Side-chain changes in a minibinder against a MarR-type protein

The target is a MarR-type helix-turn-helix domain-containing protein from Bacillota, a member of a family best known for regulating transcription.

Target sequence: MFQKDIEVEYGLRAPTATNMLKEMVRNGLIVRQPTVYDNRLKQIIPTAKAHEFETQILADINGLEQRMTRRITTDDLNTFLSVVDQMLLNLAD

The site is mostly helical, with a few strand and loop residues, and mixes nonpolar side chains with acidic ones. A 67-residue minibinder meets it through its second and third helices. All structures here are computed models, and the outcomes are predictions drawn from them, not measurements.

Starting binder: MIAKRLEKAIKSGDSEARAVLESYKLSRLRRKIRRKLGSPTKEQIEADILLDIIFRLAAERIEKRNQ

This is the structural model for those sequences.
């Protein structure tokens, strides 16, 4: 993942994206490094701390999913996700 | 990328992939609704970026274990 991907995804100007990513660097969540062949292309690499957050957040997500989907059939859940996909398409910029 | 990786793992029977995909799609929908109803704060955008990084890490890990 590169800083340019975040600029495009969130509609951010490069200085704004840089400032936000520097906050995440200061918090120990990522490192920003140039690629081997292009110092202007900054790669974003999650740290061990970000991997710890992944473990914690996914445990919470799995527990909530089990609770939320009780007595919901797979067919109904698949239909719900298709509806969400359509809502995302309808709200596309 | 995230959704396609998770969908492939779901076809292989990975139950964690389904939970992650559900949360990912709902997170994206929440972000789009918030943007339509107003301008997100800097803090909200930073939290969303972190959450996308977390979803990407999860999708990569799940994809690798199903190879």
């Amino acid at each position: 993942m590169f800083q340019k991907d975040i600029e495009v995804e969130y509609g951010l100007r490069a200085p704004t994206a840089t400032n936000m990513l520097k906050e995440m660097v200061r918090n120990g969540l990522i490192v920003r490094q140039p690629t081997v062949y292009d110092n202007r292309l900054k790669q974003i690499i999650p740290t061990a701390k970000a991997h710890e957050f992944e473990t914690q957040i996914l445990a919470d997500i799995n527990g909530l999913e089990q609770r939320m989907t009780r007595r919901i059939t797979t067919d109904d859940l698949n239909t719900f996700l298709s509806v969400v996909d359509q809502m995302l398409l309808n709200l596309a910029d | 990328m995230i959704a396609k990786r998770l969908e492939k793992a779901i076809k292989s029977g990975d139950s964690e992939a389904r939970a992650v995909l559900e949360s990912y799609k709902l997170s994206r929908l929440r972000r789009k609704i918030r943007r339509k109803l107003g301008s997100p704060t800097k803090e909200q955008i930073e939290a969303d970026i972190l959450l996308d990084i977390i979803f990407r890490l999860a999708a990569e890990r799940i994809e690798k274990r199903n190879q």

Each step mutates the running best and is compared with it. Target residues are marked as such; all others belong to the binder.

Step 1 makes I45L, I54K and L57F, and predicted affinity is far lower. No reliable complex emerges. All of these lie on the third helix, where I54 rests against target F53, E54 and I57. A lysine charge may be costly on that largely nonpolar patch, though its effect cannot be separated from the others.

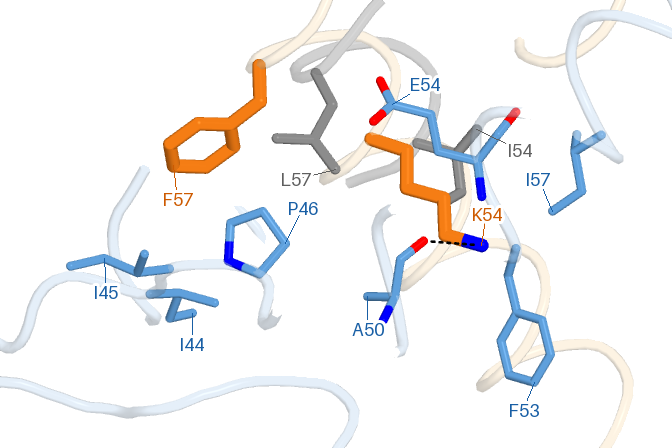
I54K and L57F near target P46, A50, F53, E54 and I57, with old side chains gray, new ones orange and target residues blue. Each close-up shows one of several predicted models, with close polar atoms joined by dashes; the description keeps to bonds found in a majority of the models.

Step 2 combines L26I and L50F, and the result is expected to be a stronger binder. Position 26 keeps its contact with target F80. The ring at 50 stays on target L29 and reaches target F53 in place of target M24, while I45 leaves target Y10. Aromatic packing is a plausible source of the gain. Both mutations enter the running best.

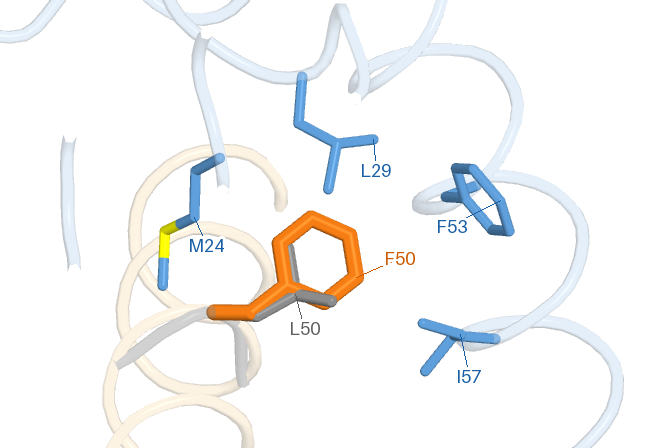
L50F among target M24, L29, F53 and I57.

With R31V, I53L and A58K in step 3, the modelled interaction gets much weaker. The binder's placement becomes uncertain. Valine cannot supply the salt bridge to target E9 or the hydrogen bond to target Y10 that R31 makes, and lysine may crowd the close approach of A58 to target E54 and L58.

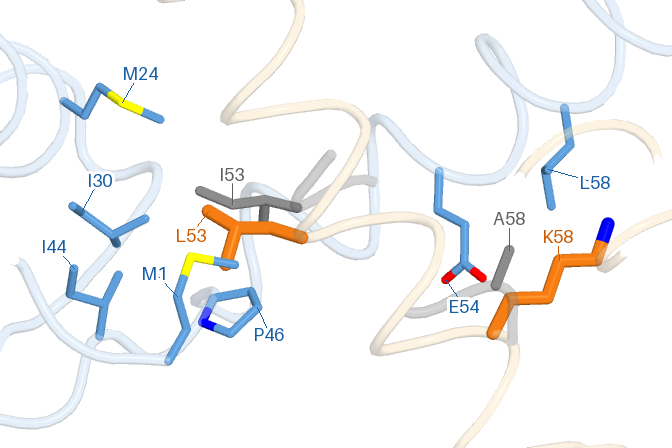
I53L and A58K with target M1, P46, E54 and L58.

Step 4 tries R35Y, I53Y and F55L, which together are predicted to be severely damaging. Y53 extends beyond target M1 and P46 to target M24, I30 and I44, while Y35 finds no lasting partner and L55, like F55, only grazes target I61. R31 loses its hydrogen bond to target Y10, and D48 and K42 lose packing. The larger ring may disturb the surrounding fit.

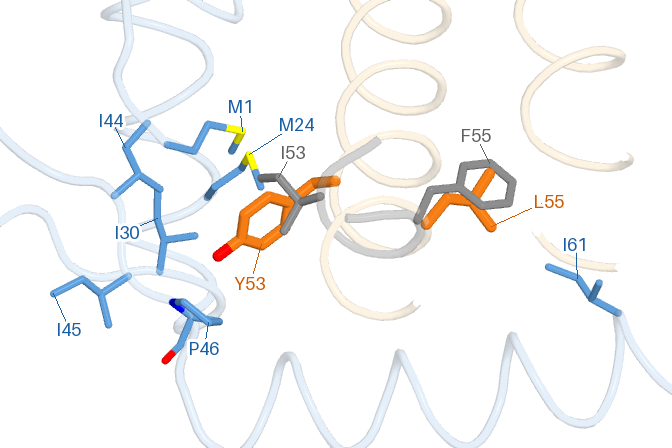
I53Y and F55L with target M1, M24, I30, I44, P46 and I61.

I49L, L51R and D52E, in step 5, give what is expected to be a far weaker binder. The model cannot settle on a docked arrangement. I49 had nestled among target I6, Y10 and M24, and D52 had hydrogen-bonded to target Y10, so even conservative changes may upset this corner. L51 had no regular target partner, but a charge there could affect the binder's own fold.

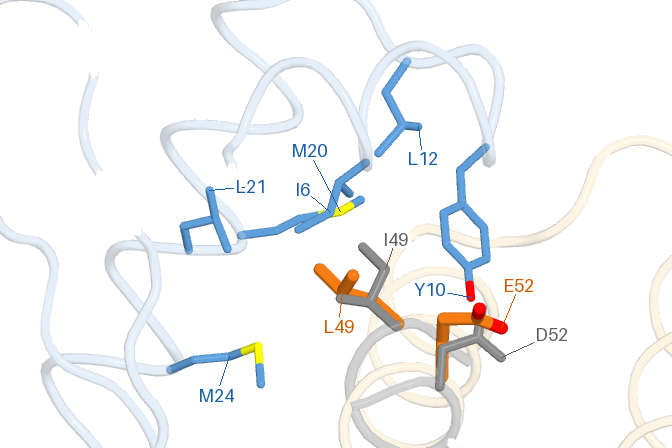
I49L and D52E around target I6, Y10 and M24.

In step 6, L29A, R31K and L57E leave predicted affinity much lower, with no trustworthy binding geometry. Alanine removes most of the side chain lying against target V84, M87 and L88. Lysine keeps the charge of R31 but not its forked hydrogen-bonding group, and glutamate at 57 would put an acid beside target E54. Any of these could contribute.

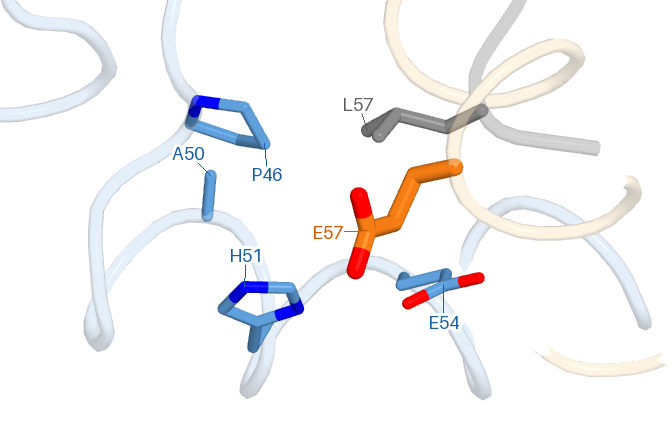
L57E beside target P46, A50, H51 and E54.

Step 7 pairs E16L with R28P, and the modelled interaction weakens sharply. How the chains meet is left unresolved. E16 only skims target L58 and N62, whereas R28 lies against target L88. Proline lacks a backbone amide hydrogen, so distortion of the second helix is the likelier explanation.

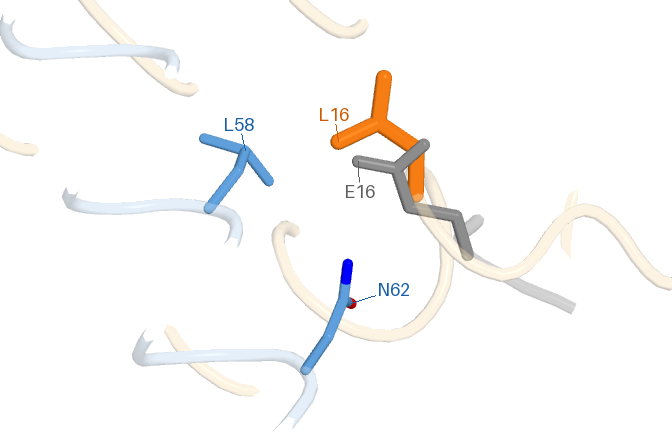
E16L laid onto the earlier design's pose, near target L58 and N62.

Step 8 brings K25E, D48K and I54F, a set predicted to be highly damaging. It yields no dependable complex. K25 forms a salt bridge with target D85, which glutamate would turn into repulsion. The other mutations alter the residue lying against target Y10 and add bulk beside target F53 and I57.

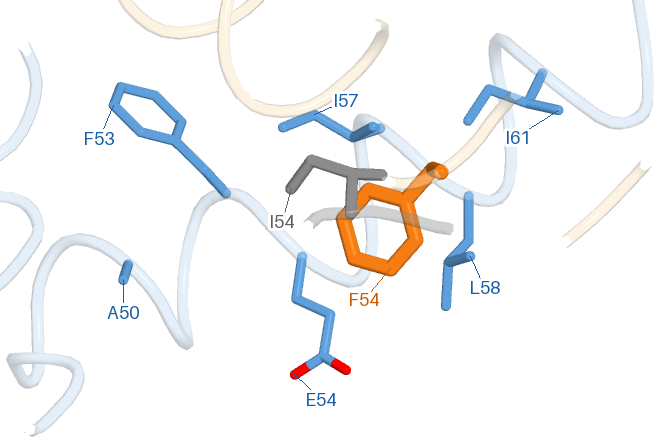
I54F with target F53, E54, I57 and L58.

Predicted affinity is far lower after step 9, which makes E16R, A19V and L29A. The binder has no well-defined position. L29A again strips nonpolar surface from beside target V84, M87 and L88, and valine may be too bulky where A19 meets target N62 and E65. Neither idea is tested alone.

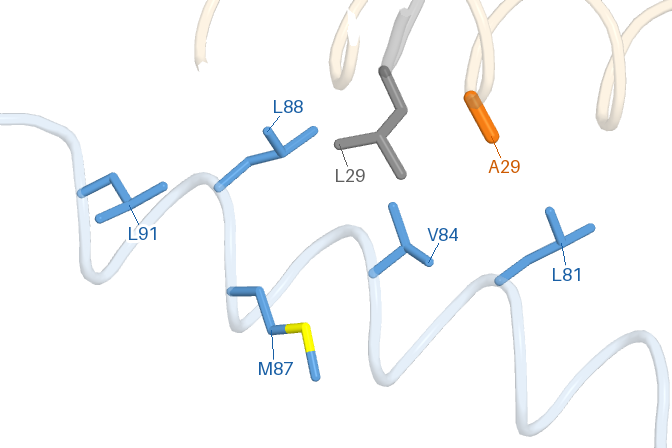
L29A facing target V84, M87 and L88.

Step 10, A19S with K25R, is expected to give a weaker binder. R25 keeps the salt bridge to target D85 and also reaches target L88, but S19 draws back from target N62 and E65. R18 loses its hydrogen bond to target N78, and S23 trades packing against target I61 for a hydrogen bond to target E65. A shift in this part of the second helix may outweigh the new contacts.

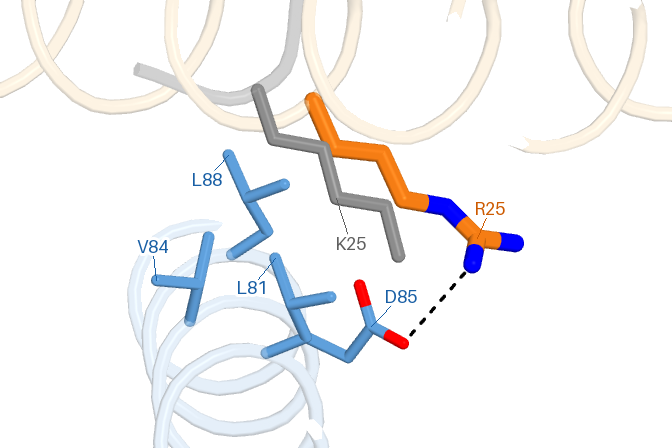
K25R with target L81, V84, D85 and L88.

K25Q, I53L and I54V make up step 11, and the modelled interaction gets much weaker. Q25 offers target D85 only a neutral hydrogen bond, L53 loses target P46, and the shorter V54 loses target F53. R31 also gives up its hydrogen bond to target Y10. Packing regained by I45 and F50 apparently cannot compensate.

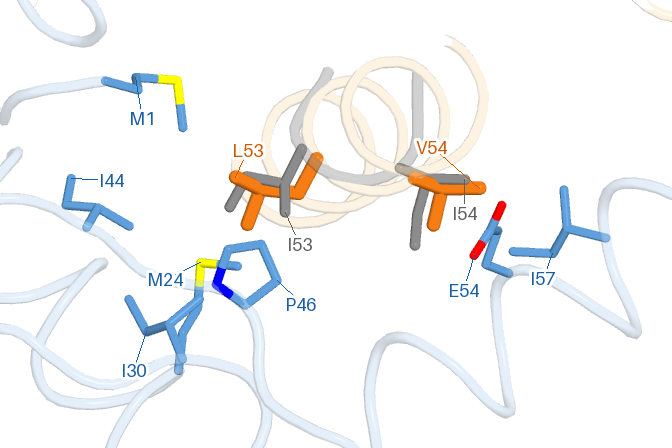
I53L and I54V with target M1, P46, E54 and I57.

Step 12 introduces V20F, I45V and A58E, and predicted affinity drops a long way. F20 touches target L58 just as valine did, while V45 loses target L12. E58 keeps the backbone hydrogen bond to target E54 but brings a like charge next to it, a probable penalty. A19, S23 and K42 also lose contacts.

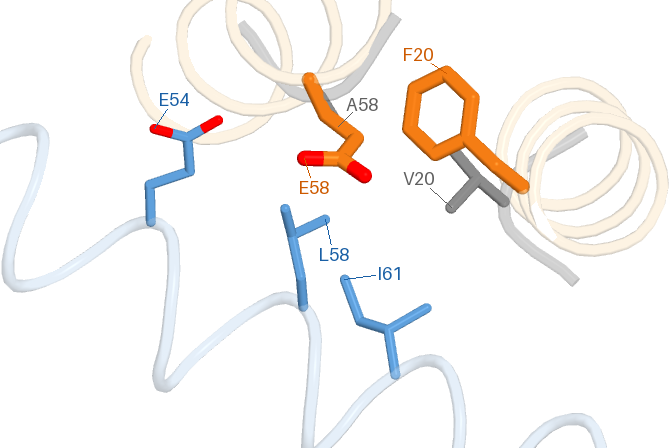
A58E and V20F near target E54, L58 and I61.

In step 13, K25N and I54Y are predicted to be very damaging, and the docking is no longer credible. Asparagine cannot form the salt bridge to target D85. Tyrosine may be too large against target F53 and I57, a position where variants with charged, smaller or aromatic residues have fared poorly, always alongside other mutations.

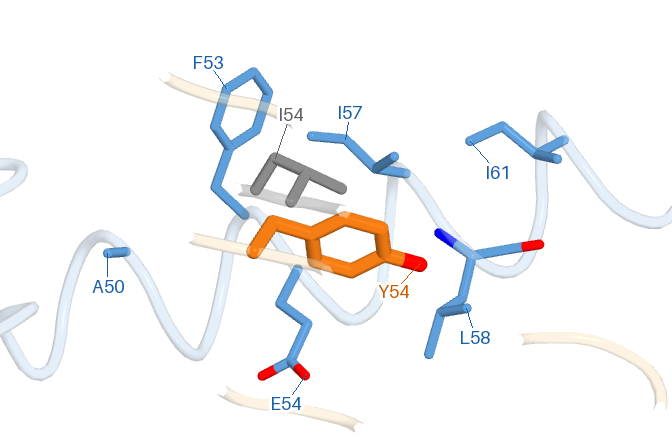
I54Y with target F53, E54, I57 and L58.

Step 14 joins R18E, A19S and I54F to give what is expected to be a much weaker binder. No convincing complex forms in the model. R18E removes the arginine that hydrogen-bonds to target N78 and adds an acid facing an already acidic region. Its companions have both appeared in earlier setbacks, so the cause remains shared or unknown.

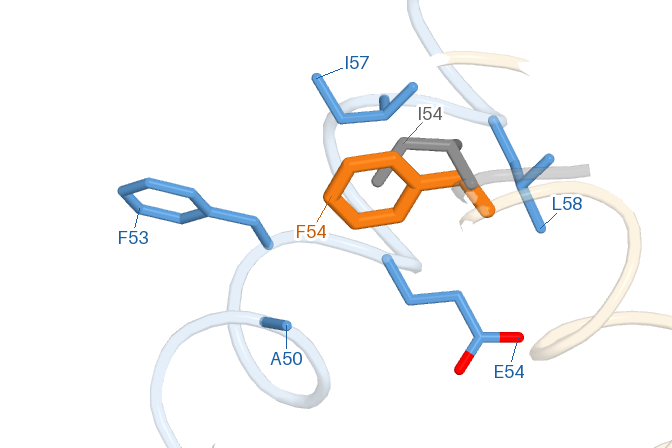
I54F beside target A50, F53, E54 and I57.

With I26L, E46G and L57M in step 15, the modelled interaction gets stronger. L26 restores the original residue against target F80, and flexible M57 keeps leucine's contacts with target P46, A50, H51 and E54. G46 gives up target M20 and scarcely reaches target M24. R28 gains a salt bridge to target E9, while I53 loses target P46. That bridge or the removal of an acid from a nonpolar patch may help, but the contacts give no clear answer. This becomes the running best.

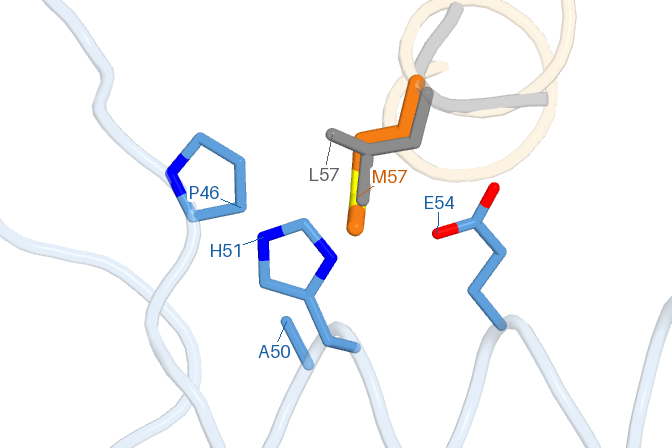
L57M against target P46, A50, H51 and E54.

Step 16 makes L21R, K42P and F50L, and predicted affinity is much lower. L50 retains target L29 but loses target M24 and F53, supporting a role for the ring. P42 slips away from target M20, R21 merely brushes target N78 and L81, and R18 loses its hydrogen bond to target N78, so the loss may have several sources.

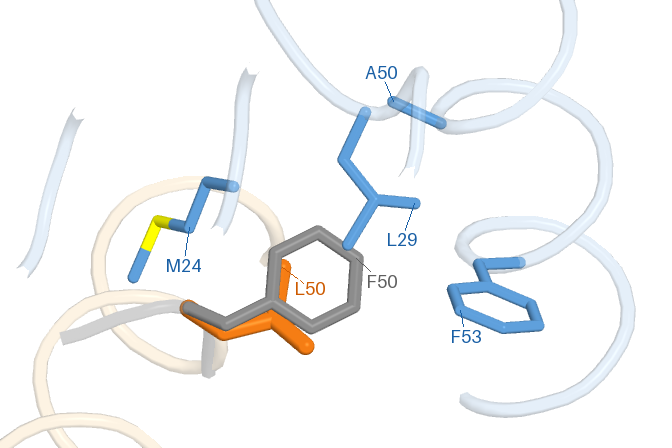
F50L with target M24, L29, A50 and F53.

S23A, G46L and E63H, in step 17, are predicted to be advantageous. L46 covers target M20 and M24 where glycine offered almost nothing, and leucine also suits a helix better. A23 keeps its contact with target I61, and H63 stays clear of the target. A19 picks up target N62, while R28 loses its salt bridge. The new nonpolar packing is the likeliest benefit, and the whole set is carried forward.

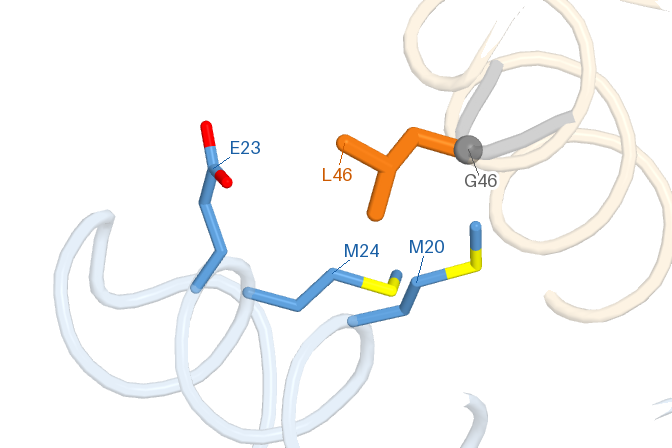
G46L beside target M20, E23 and M24.

Step 18 tries K25N, R28Y and L46Y, and the modelled interaction gets far weaker. N25 loses target D85, while Y28 stays against target L88. Y46 keeps target M24 but leaves target M20, reaching target E23 and hydrogen-bonding to target N27. L29 loses target M87, and R31 its hydrogen bond to target Y10. The new polar contact seems a poor exchange for the salt bridge and packing.

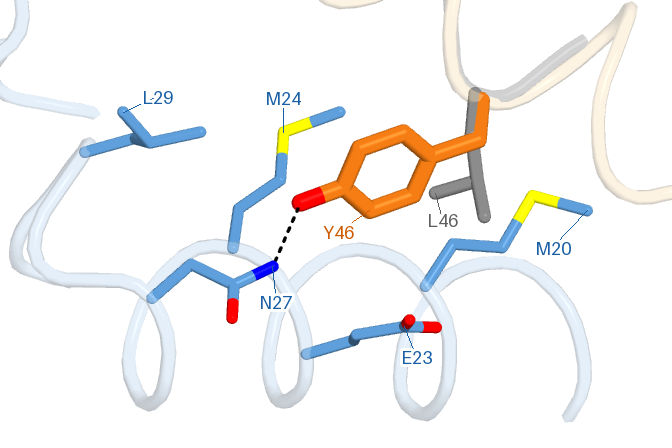
L46Y with target M20, E23, M24 and N27.

The best design overall comes from step 17. It differs from the start by S23A, E46L, L50F, L57M and E63H, has a confidently modelled interface, and is expected to be a much stronger binder.

Final binder: MIAKRLEKAIKSGDSEARAVLEAYKLSRLRRKIRRKLGSPTKEQILADIFLDIIFRMAAERIHKRNQ

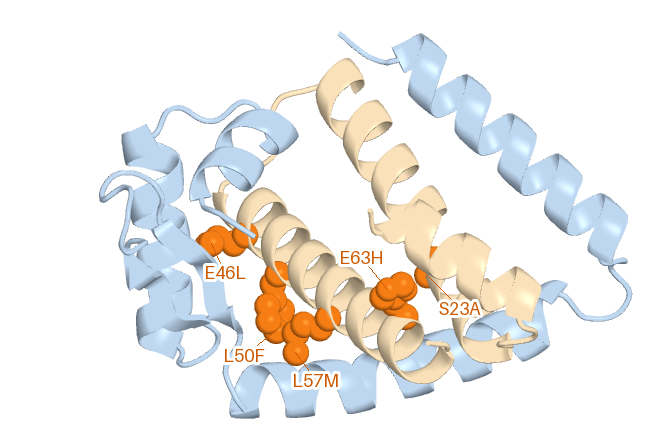
The whole final complex, with the target pale blue, the binder pale orange and side chains that differ from the start as orange spheres.

The predictions favor a continuous nonpolar face on the third helix: leucine at 46 over target M20 and M24, phenylalanine at 50 reaching target L29 and F53, isoleucines at 49, 53 and 54, and methionine at 57 beside target P46 and A50. On the second helix they favor leucines at 26 and 29 against target F80, V84, M87 and L88. Alanine suits the close approaches at 19, 23 and 58.

Around this core, the favored design answers target acids with basic residues: K25 for target D85, R31 for target E9, K36 for target D93, K42 for target E23 and R61 for target E54. R31 and R18 also hydrogen-bond to target Y10 and N78, respectively.

The predictions argue against losing the positive charge at 25, shrinking L29, placing acids at 57 or 58, putting proline within the second helix, and using aromatic rings at 46, 53 or 54. Because every step changes several residues together, these preferences are inferences from combinations.